The target is an RNA polymerase alpha subunit C-terminal domain-containing protein from Bosea, possibly only one domain of it: MPHRLPRVARNVLLHGRYAHVGGRSLKQRGQKLSEIAAAYSLGELLEEPGIGLTRAREIEAWLNLQGLGLRPAVPIAMTASAPANLGG
The starting antibody Fv, VH then VL, each numbered sequentially along its own chain: VH: EVQLVESGGGLVQPGGSLRLSCAASGFTFSYYVMNWVRQAPGKGLEWVSYIFKSGGTAYYADSVKGRFTISRDNAKNSLYLQMNSLRAEDTAVYYCARLNSGGTDGYDYEGFDYWGQGTLVTVSS VL: DIVMTQSPLSLPVTPGEPASISCRSSQSVEDSFGDNYLDWYLQKPGQSPQLLIYLASNRASGVPDRFSGSGSGTDFTLKISRVEAEDVGVYYCMQKLDDPTFGQGTRLEIK

Backbone model:
Amino acid sequence: MPHRLPRVARNVLLHGRYAHVGGRSLKQRGQKLSEIAAAYSLGELLEEPGIGLTRAREIEAWLNLQGLGLRPAVPIAMTASAPANLGG
Amino acid sequence: EVQLVESGGGLVQPGGSLRLSCAASGFTFSYYVMNWVRQAPGKGLEWVSYIFKSGGTAYYADSVKGRFTISRDNAKNSLYLQMNSLRAEDTAVYYCARLNSGGTDGYDYEGFDYWGQGTLVTVSS
Amino acid sequence: DIVMTQSPLSLPVTPGEPASISCRSSQSVEDSFGDNYLDWYLQKPGQSPQLLIYLASNRASGVPDRFSGSGSGTDFTLKISRVEAEDVGVYYCMQKLDDPTFGQGTRLEIK
Repeated sequence: MPHRLPRVARNVLLHGRYAHVGGRSLKQRGQKLSEIAAAYSLGELLEEPGIGLTRAREIEAWLNLQGLGLRPAVPIAMTASAPANLGG
Repeated sequence: EVQLVESGGGLVQPGGSLRLSCAASGFTFSYYVMNWVRQAPGKGLEWVSYIFKSGGTAYYADSVKGRFTISRDNAKNSLYLQMNSLRAEDTAVYYCARLNSGGTDGYDYEGFDYWGQGTLVTVSS
Repeated sequence: DIVMTQSPLSLPVTPGEPASISCRSSQSVEDSFGDNYLDWYLQKPGQSPQLLIYLASNRASGVPDRFSGSGSGTDFTLKISRVEAEDVGVYYCMQKLDDPTFGQGTRLEIK
């Protein structure tokens, strides 16, 4: 049972790049941590302050136990067909 | 050292507009959720708005929704509040506040750990 | 909105004596992980607010140990073990489980 994510990982999900996926309030986001986590790719998790590879794999394993996973890397076919979307 | 400096306050007539700015320094601005909190003269504190790190999602207090727009420019370390359709009840000192979520240096959600000195907005006929 | 109610609203204190401020929320500010999303802020005269206590009981960096926070769920207390002249100001509790909301403030004064 993994049960619980470590506090550092929870705080990153509650306040990070995809926190809005869980909703407006901390209460709503706390009830949707798996949806928030599943919005990340591995690379995006590694960009979050306080998340190194060990923490990122921990989040992935926690999702996997729930039948979920991180967002997969962009397929090579999609990368080849969408290079023009690299602007910011 | 962490600094937040608000500017853009002033006197404006009801129905008018102002744009507030908050210049941030001494920390990696893009790592933090940013907020506006206001205080009417002689009154308590009222949260106004916050914006997530990327600037793509923001939320507002009901009292300002539809009239105020929070935005950020992470390349310029700056937070903004566009205030339209101003009313007398919007008269307040407006503070820029950093939300320390614990993901940068700590393990806990520390709340509003740094505040600017505020900028006064007066809405008066 | 979660309504935060402070008591007392005015607190005259003799220097060196303890002070206690109560904060009550209209609904629990404790999440499913047992964390209480309740902060205390001090606004000294003419200054911006400053964080004193976060998550009900943790002192922010640089805050003297005479300040302590306690409570859970809907009832919270800030205590100052020995009030000093520099502690004068308005104390606000704030919940951050939902959109942030502040108590009305407690003005601490030296009598």
The structures and binding outcomes described here all come from a structure prediction model; none is a laboratory measurement.

## Variant 1: VH 109, VL 33 and 98

What happens when Y109D in CDR-H3 joins F33Y in CDR-L1 and D98S in CDR-L3? In the parent sequence, VH Tyr109 packs against target His15 and Leu26, VL Phe33 against target Arg4, Arg10 and Leu33, and VL Asp98 against target Ser25.

Prediction: binding is improved, and this variant becomes the parent sequence. VL Tyr33 now packs on Arg4, Arg7 and Arg10, and its side chain hydrogen-bonds to the backbone of Leu5. VH Asp109 keeps His15 but loses Leu26, while VL Ser98 only grazes Ser25. A likely contributor is the new tyrosine's hydroxyl, which phenylalanine lacks, though the three mutations aren't separated.

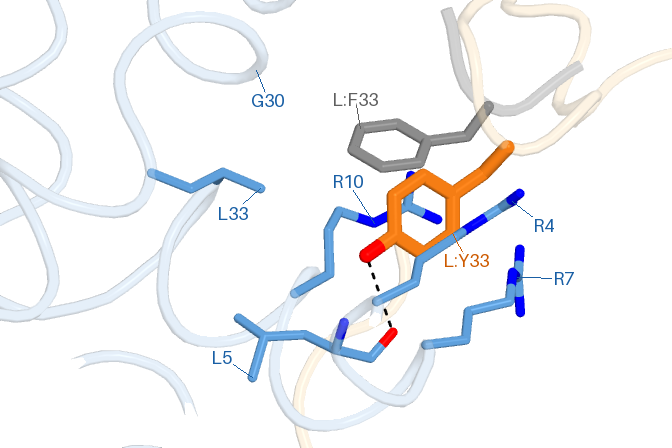
F33Y in VL, with the old side chain gray, the new one orange and target residues blue, including Arg4, Leu5, Arg7 and Arg10. These views use one predicted model apiece and draw its polar contacts as dashes; only those that persist from model to model count as bonds in the text.

## Variant 2: VL 31 and 37

Can CDR-L1 take a longer acid and a smaller polar residue? D31E alters the partner in a salt bridge with target Arg10; Y37S replaces a ring that packs on target Leu26.

Prediction: the modelled interaction gets much weaker, so the parent sequence stays. VL Glu31 still pairs with Arg10, but VL Ser37 hardly reaches Leu26. Serine is small and polar, so lost packing on leucine is the likelier cause, though the two mutations are tested together.

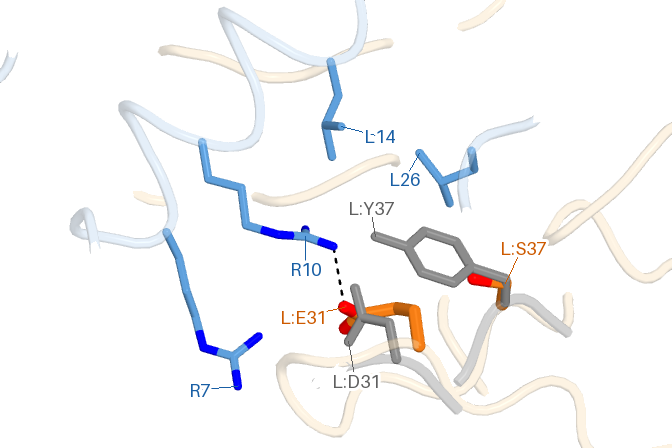
Y37S and D31E in VL, near target Arg7, Arg10, Leu14 and Leu26.

## Variant 3: VH 53, VL 32

Does CDR-H2 need its lysine? K53H removes a side chain that hydrogen-bonds to the backbone of target His15 and packs on Gly16. Alongside it, S32D changes a CDR-L1 residue whose own backbone hydrogen-bonds to target Arg4.

Prediction: binding is essentially unchanged, and the parent sequence is kept. VH His53 makes only faint contact with His15, Gly16 and Glu48, yet VL Asp32 retains the backbone bond. Perhaps that bond survives because it doesn't depend on the side chain.

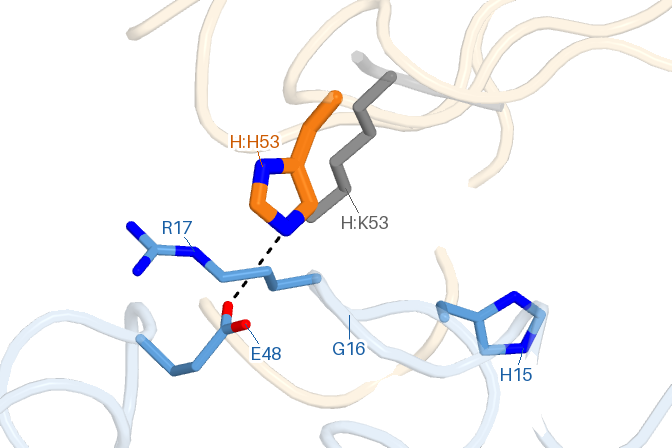
K53H in VH, near target His15, Gly16, Arg17 and Glu48.

## Variant 4: VH 101 and 102, VL 97

What if the hydrophobic surface grows in both chains? S101A and G102L fall in CDR-H3, where neither parent residue has a steady target contact. L97W falls in CDR-L3, where leucine packs on target Leu26 and Lys27 and pairs with both through its backbone.

Prediction: binding is improved, and the parent sequence now carries all three mutations. VH Ala101 packs on His15 and VH Leu102 on Pro49; VL Trp97 keeps every contact of the leucine. The added nonpolar surface plausibly helps, but no single mutation can claim the gain.

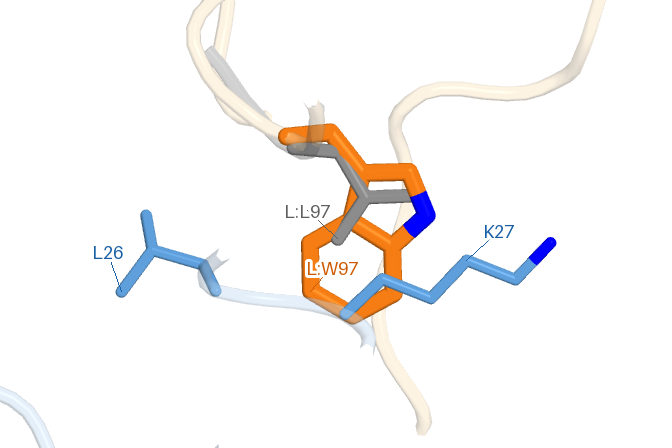
L97W in VL, beside target Leu26 and Lys27.

## Variant 5: VL 33 and 37

Is any aromatic ring good enough in CDR-L1? Y33H replaces a tyrosine that packs on target Arg4, Arg7 and Arg10, reaches the backbone of Leu5 with its side chain, and bonds to Arg7 through its own backbone. Y37W enlarges the ring on target Leu26.

Prediction: the modelled interaction gets far weaker, and the parent sequence doesn't change. VL His33 keeps only the packing on Arg4 and Arg10, whereas VL Trp37 gains Leu14. The losses at 33 look like the better explanation, since the contacts at 37 grow.

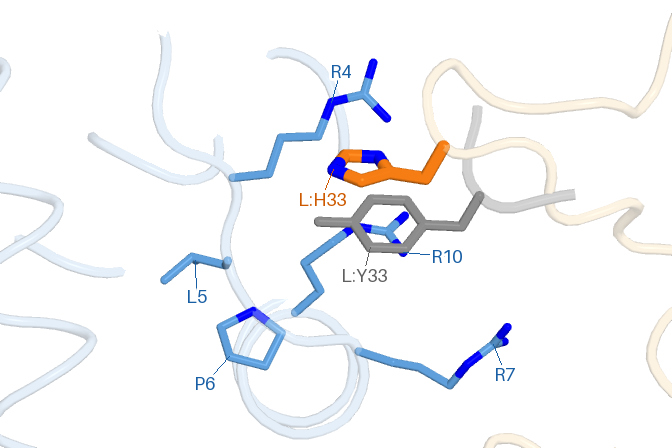
Y33H in VL, near target Arg4, Leu5, Pro6, Arg7 and Arg10.

## Variant 6: VH 52 and 107, VL 33

Could aliphatic side chains replace three aromatic ones? F52V removes a CDR-H2 ring packed on target Ala19, His20 and Arg29. Y107M removes a CDR-H3 tyrosine that touches Asn11, Val12, His15, Gly16 and Pro49 and hydrogen-bonds to Glu48. Y33I removes the VL tyrosine at the arginines.

Prediction: binding is greatly reduced, leaving the parent sequence in place. VH Val52 has no steady target contact, VL Ile33 packs only on Arg10, and VH Met107 shifts to Val8 while keeping its backbone bond to Asn11. The VL Asp35 salt bridge with Arg10 also disappears. Smaller, non-aromatic side chains probably cover too little of this surface.

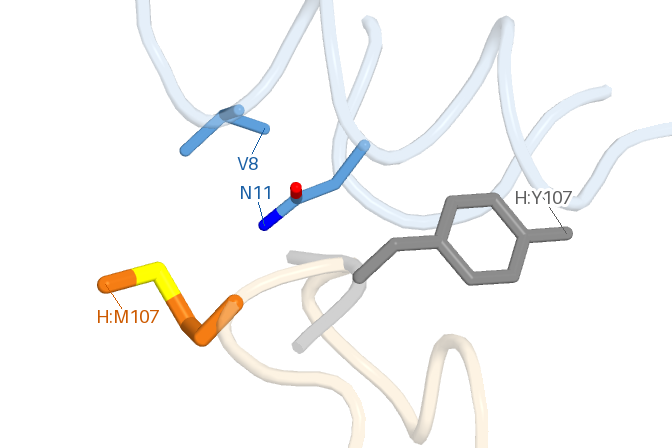
Y107M in VH, with the old binder laid onto the new pose, near target Val8 and Asn11.

## Variant 7: VH 107, VL 33 and 98

Does methionine fare differently at VL 33? Y33M is combined with Y107H, which replaces the same well-connected CDR-H3 tyrosine, and with S98V, at a position that only grazes target Ser25.

Prediction: binding is about unchanged, so the parent sequence remains. VL Met33 keeps Arg4 and Arg10, and VL Val98 packs on Ser25 and Lys27. VH His107 hardly touches Asn11, but neighbouring VH Asp108 now bonds to it through its backbone. These gains may offset the losses.

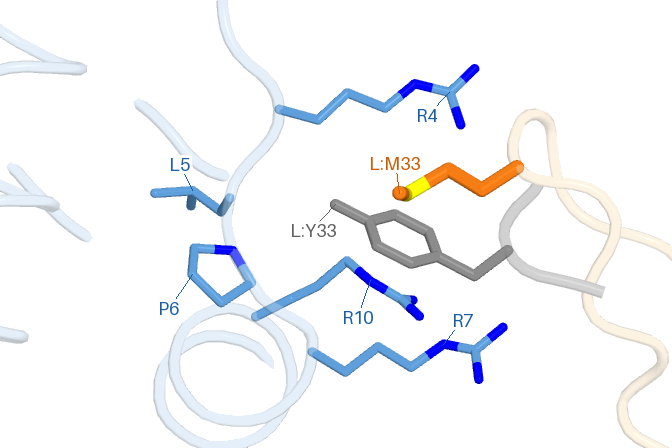
Y33M in VL, near target Arg4, Leu5, Pro6, Arg7 and Arg10.

## Variant 8: VH 107, VL 96

What if VH 107 has no side chain at all? Y107G strips away the tyrosine's packing and its bond to target Glu48. K96R, in CDR-L3, swaps one positive residue for another beside target Leu26.

Prediction: the modelled interaction gets stronger, and this variant becomes the parent sequence. VH Gly107 keeps only the backbone bond to Asn11, and VL Arg96 still just brushes Leu26. Elsewhere, VL Tyr33 adds packing on Leu5 and VL Asp99 on Arg24. These modest gains don't clearly explain the improvement.

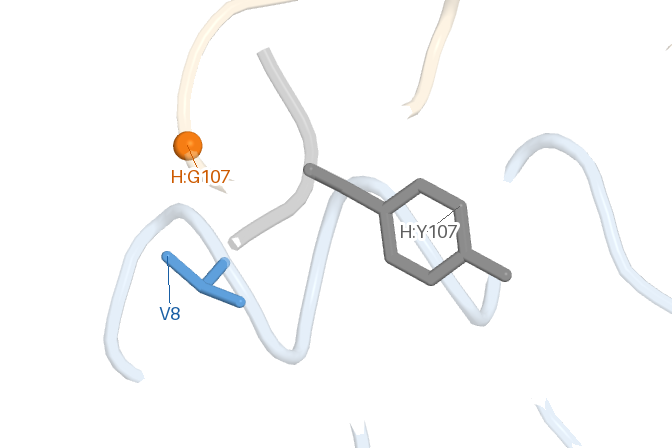
Y107G in VH, with the old binder laid onto the new pose, near target Val8.

## Variant 9: VH 52 and 59, VL 33

How does the interface respond to polar replacements at three aromatic positions? F52H and Y59K change CDR-H2, where phenylalanine packs on target Ala19, His20 and Arg29 and tyrosine on Gly23 and Arg24. Y33H returns in CDR-L1.

Prediction: binding is drastically reduced, and the parent sequence holds. The model no longer places the binder reliably, so new contacts can't be read. One plausible problem is VH Lys59, which puts positive charge near Arg24.

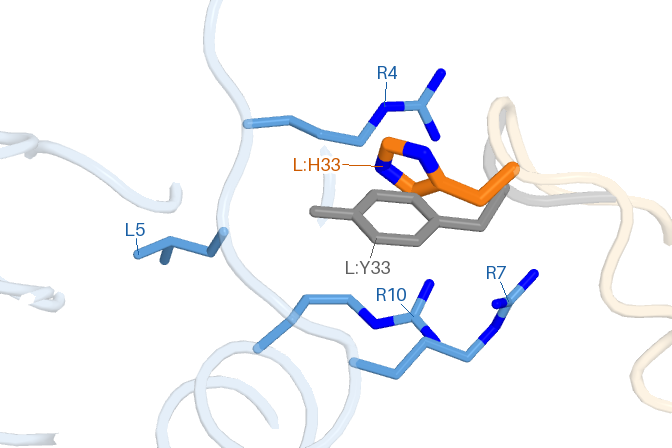
Y33H in VL, with the variant laid onto the earlier design's pose, near target Arg4, Leu5, Arg7 and Arg10.

## Variant 10: VH 31 and 59, VL 96

Is a tyrosine's hydroxyl dispensable at VH 59? Y59F tests a ring on target Gly23 and Arg24, together with Y31M at a CDR-H1 contact with Pro49 and R96M beside Leu26.

Prediction: the modelled interaction gets far weaker; the parent sequence stands. VH Met31 still packs on Pro49 and VL Met96 now packs on Leu26, but VH Phe59 loses Gly23. Farther away, VH Asp109 releases His15 and the VL Asp31 salt bridge with Arg10 breaks. Losing that charge pairing probably hurts, whichever mutation causes it.

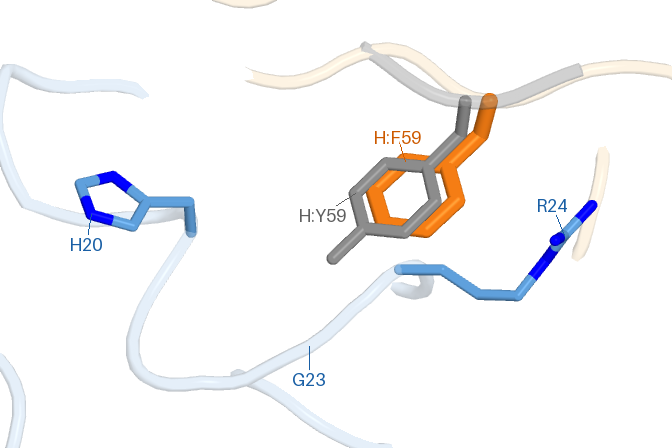
Y59F in VH, near target His20, Gly23 and Arg24.

## Variant 11: VH 103, VL 32 and 98

Can small polar changes add anything? G103S gives a side chain to a CDR-H3 residue without steady target contact. S32D again tests the residue whose backbone holds target Arg4, and S98D restores the starting aspartate near Ser25.

Prediction: binding is practically unchanged, and the parent sequence is retained. VH Ser103 packs on Val8, while both VL positions keep their earlier contacts. A small polar side chain on valine probably offers little.

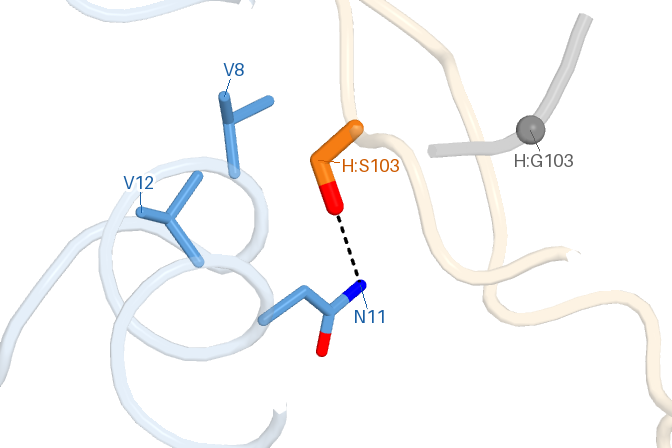
G103S in VH, with the old binder laid onto the new pose, near target Val8, Asn11 and Val12.

## Variant 12: VL 32, 58 and 98

Does S32D behave differently beside N58R in CDR-L2, a position with no steady target contact, and S98D?

Prediction: binding again stays about level, and so does the parent sequence. VL Asp32 adds a salt bridge with target Arg10 and keeps its backbone bond to Arg4. VL Arg58 still finds no partner, VL Asp98 only skims Ser25, and VL Asp99 loses its packing on Arg24. That loss may cancel the new salt bridge.

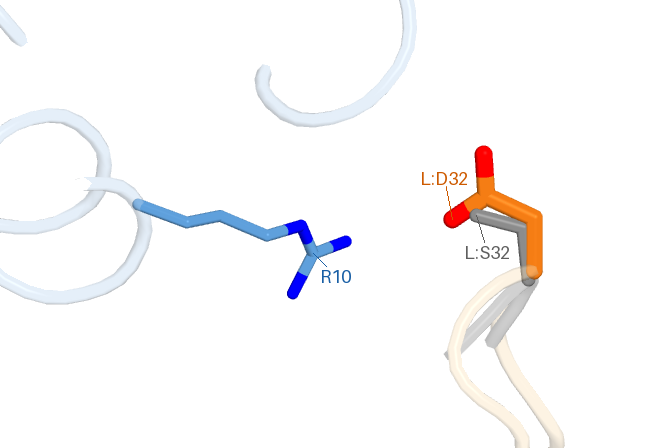
S32D in VL, near target Arg10.

## Variant 13: VH 57, VL 98

Does CDR-H2 need a hydroxyl against target His20? T57V keeps a similar size but removes polarity, with S98D alongside.

Prediction: binding is unchanged within the model's resolution, and the parent sequence continues. VH Val57 packs on His20 as threonine does, and VL Asp98 stays at the edge of Ser25. Similar size probably preserves the contact.

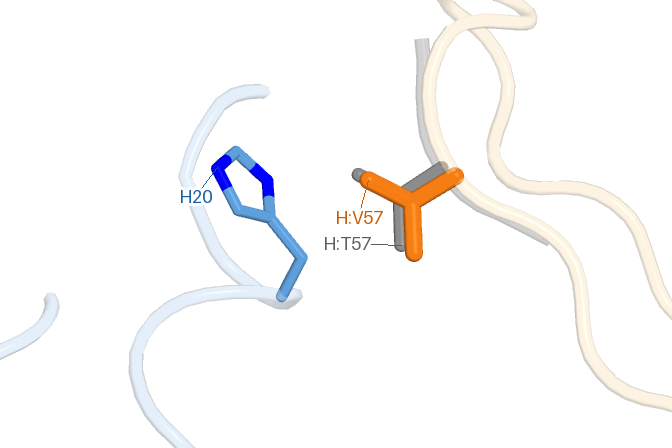
T57V in VH, near target His20.

## Variant 14: VH 56 and 57, VL 98

What does G56N add to T57V and S98D, given that VH Gly56 has no steady target contact?

Prediction: nothing noticeable; predicted binding is unchanged, and the parent sequence carries on. VH Asn56 also lacks a steady contact, and VH Val57 stays on His20. VL Asp99 loses packing on Arg24, evidently without much effect.

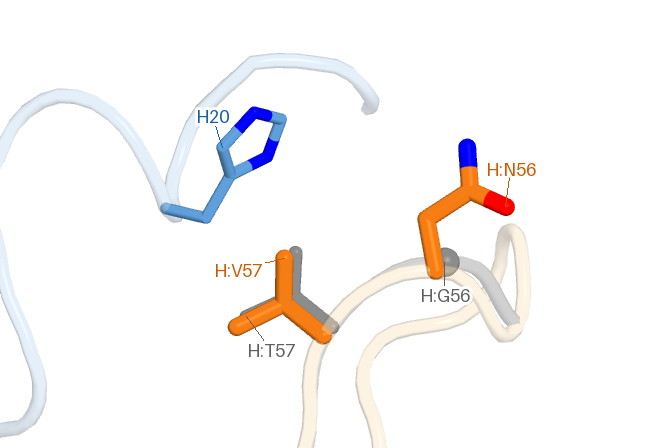
T57V and G56N in VH, near target His20.

## Variant 15: VH 106, VL 98

Can an acid in CDR-H3 find one of the target's arginines? G106D replaces a glycine that lightly touches target Val8, again with S98D.

Prediction: binding is much the same, and the parent sequence isn't replaced. VH Asp106 makes no steady contact, so its charge probably has no partner within reach.

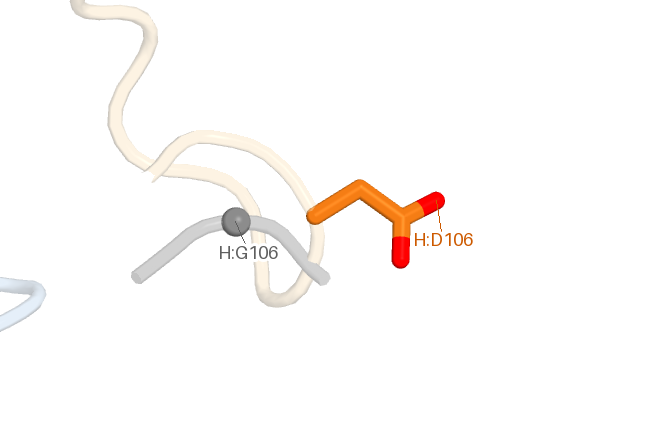
G106D in VH, with no target residue close enough to be drawn.

## Variant 16: VH 59, VL 33 and 35

How finely tuned is the arginine-facing part of CDR-L1? Y33F removes only a hydroxyl, and D35E lengthens an acid that forms salt bridges with target Arg7 and Arg10. Y59L removes the ring on Gly23 and Arg24.

Prediction: binding is reduced, and the parent sequence remains. VL Phe33 packs only on Arg10, VL Glu35 pairs only with Arg7, and VH Leu59 keeps only Arg24. VL Asp31 also loses Arg10, though VH Asp108 gains a salt bridge with Arg7. Weaker charge pairing at Arg10 is a reasonable explanation.

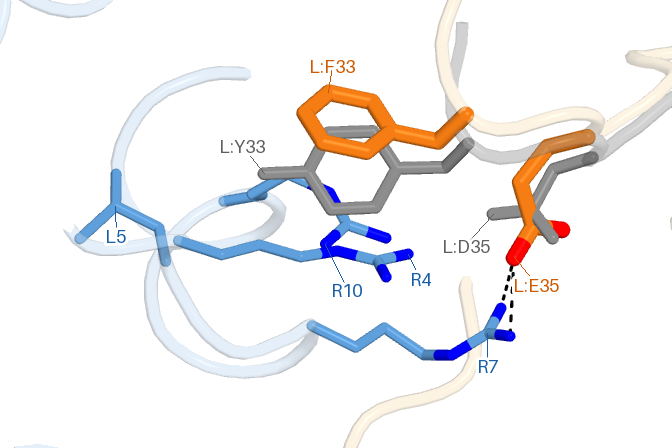
Y33F and D35E in VL, near target Arg4, Leu5, Arg7 and Arg10.

## Variant 17: VH 52, 59 and 108

Would a larger ring improve CDR-H2? F52W tests that, with Y59M beside it and D108S in CDR-H3, where aspartate barely meets target Asn11.

Prediction: the modelled interaction gets far weaker, and the parent sequence is unchanged. VH Trp52 reaches His15, Ala19 and Arg29 but loses His20. VH Met59 keeps only Arg24, VH Ser108 gains a backbone bond to Asn11, and VH Tyr50 loses its bond to Arg29. Tryptophan's bulk may fit poorly here, but the mutations aren't separated.

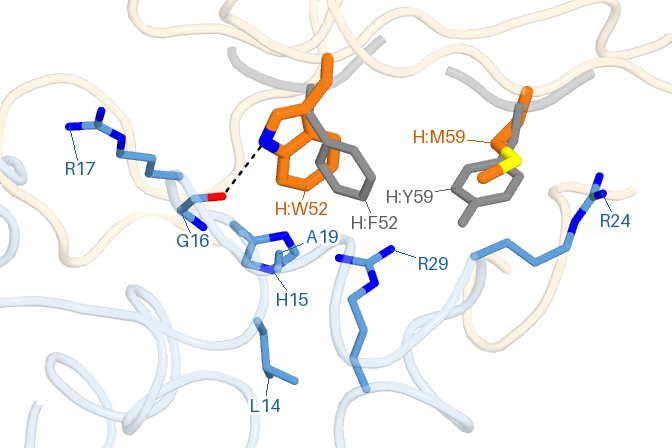
F52W and Y59M in VH, near target residues including His15, Ala19, Arg24 and Arg29.

## What this target wants from a binder

The best design overall is variant 8, predicted to bind far better than the starting Fv: VH: EVQLVESGGGLVQPGGSLRLSCAASGFTFSYYVMNWVRQAPGKGLEWVSYIFKSGGTAYYADSVKGRFTISRDNAKNSLYLQMNSLRAEDTAVYYCARLNALGTDGGDDEGFDYWGQGTLVTVSS VL: DIVMTQSPLSLPVTPGEPASISCRSSQSVEDSYGDNYLDWYLQKPGQSPQLLIYLASNRASGVPDRFSGSGSGTDFTLKISRVEAEDVGVYYCMQRWSDPTFGQGTRLEIK

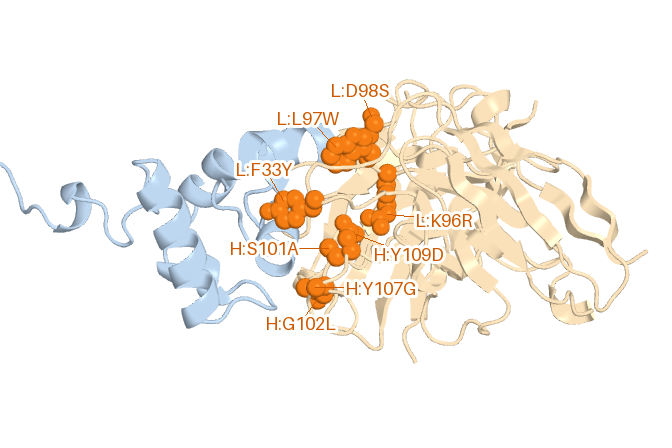
The whole final complex, target pale blue and binder pale orange, with side chains that differ from the start as orange spheres.

The predictions favor acids facing the target's arginines: VL Asp31 and Asp35 at Arg7 and Arg10, and VL Asp99 at Arg24. Glutamate at 31 or 35 appears only in weaker variants, always with other mutations.

They also favor aromatic side chains at particular positions. VL Tyr33 serves the arginines best; histidine, isoleucine and phenylalanine there accompany losses, while methionine is tolerated in one combination. VH Phe52 and Tyr59 look equally particular, since every variant changing either is weaker, though never tested alone. VL Tyr37 suits Leu26, with serine the doubtful choice, and VL Trp97 belongs to an improved combination.

Other positions are forgiving. VH 57 accepts valine, VL 32 accepts aspartate, and VL 98 accepts serine, aspartate or valine. VH 107 does best as glycine, paired with VL Arg96, so more contacts don't always mean stronger predicted binding. What the predictions advise against is trading the central aromatic residues for small, aliphatic or positively charged ones.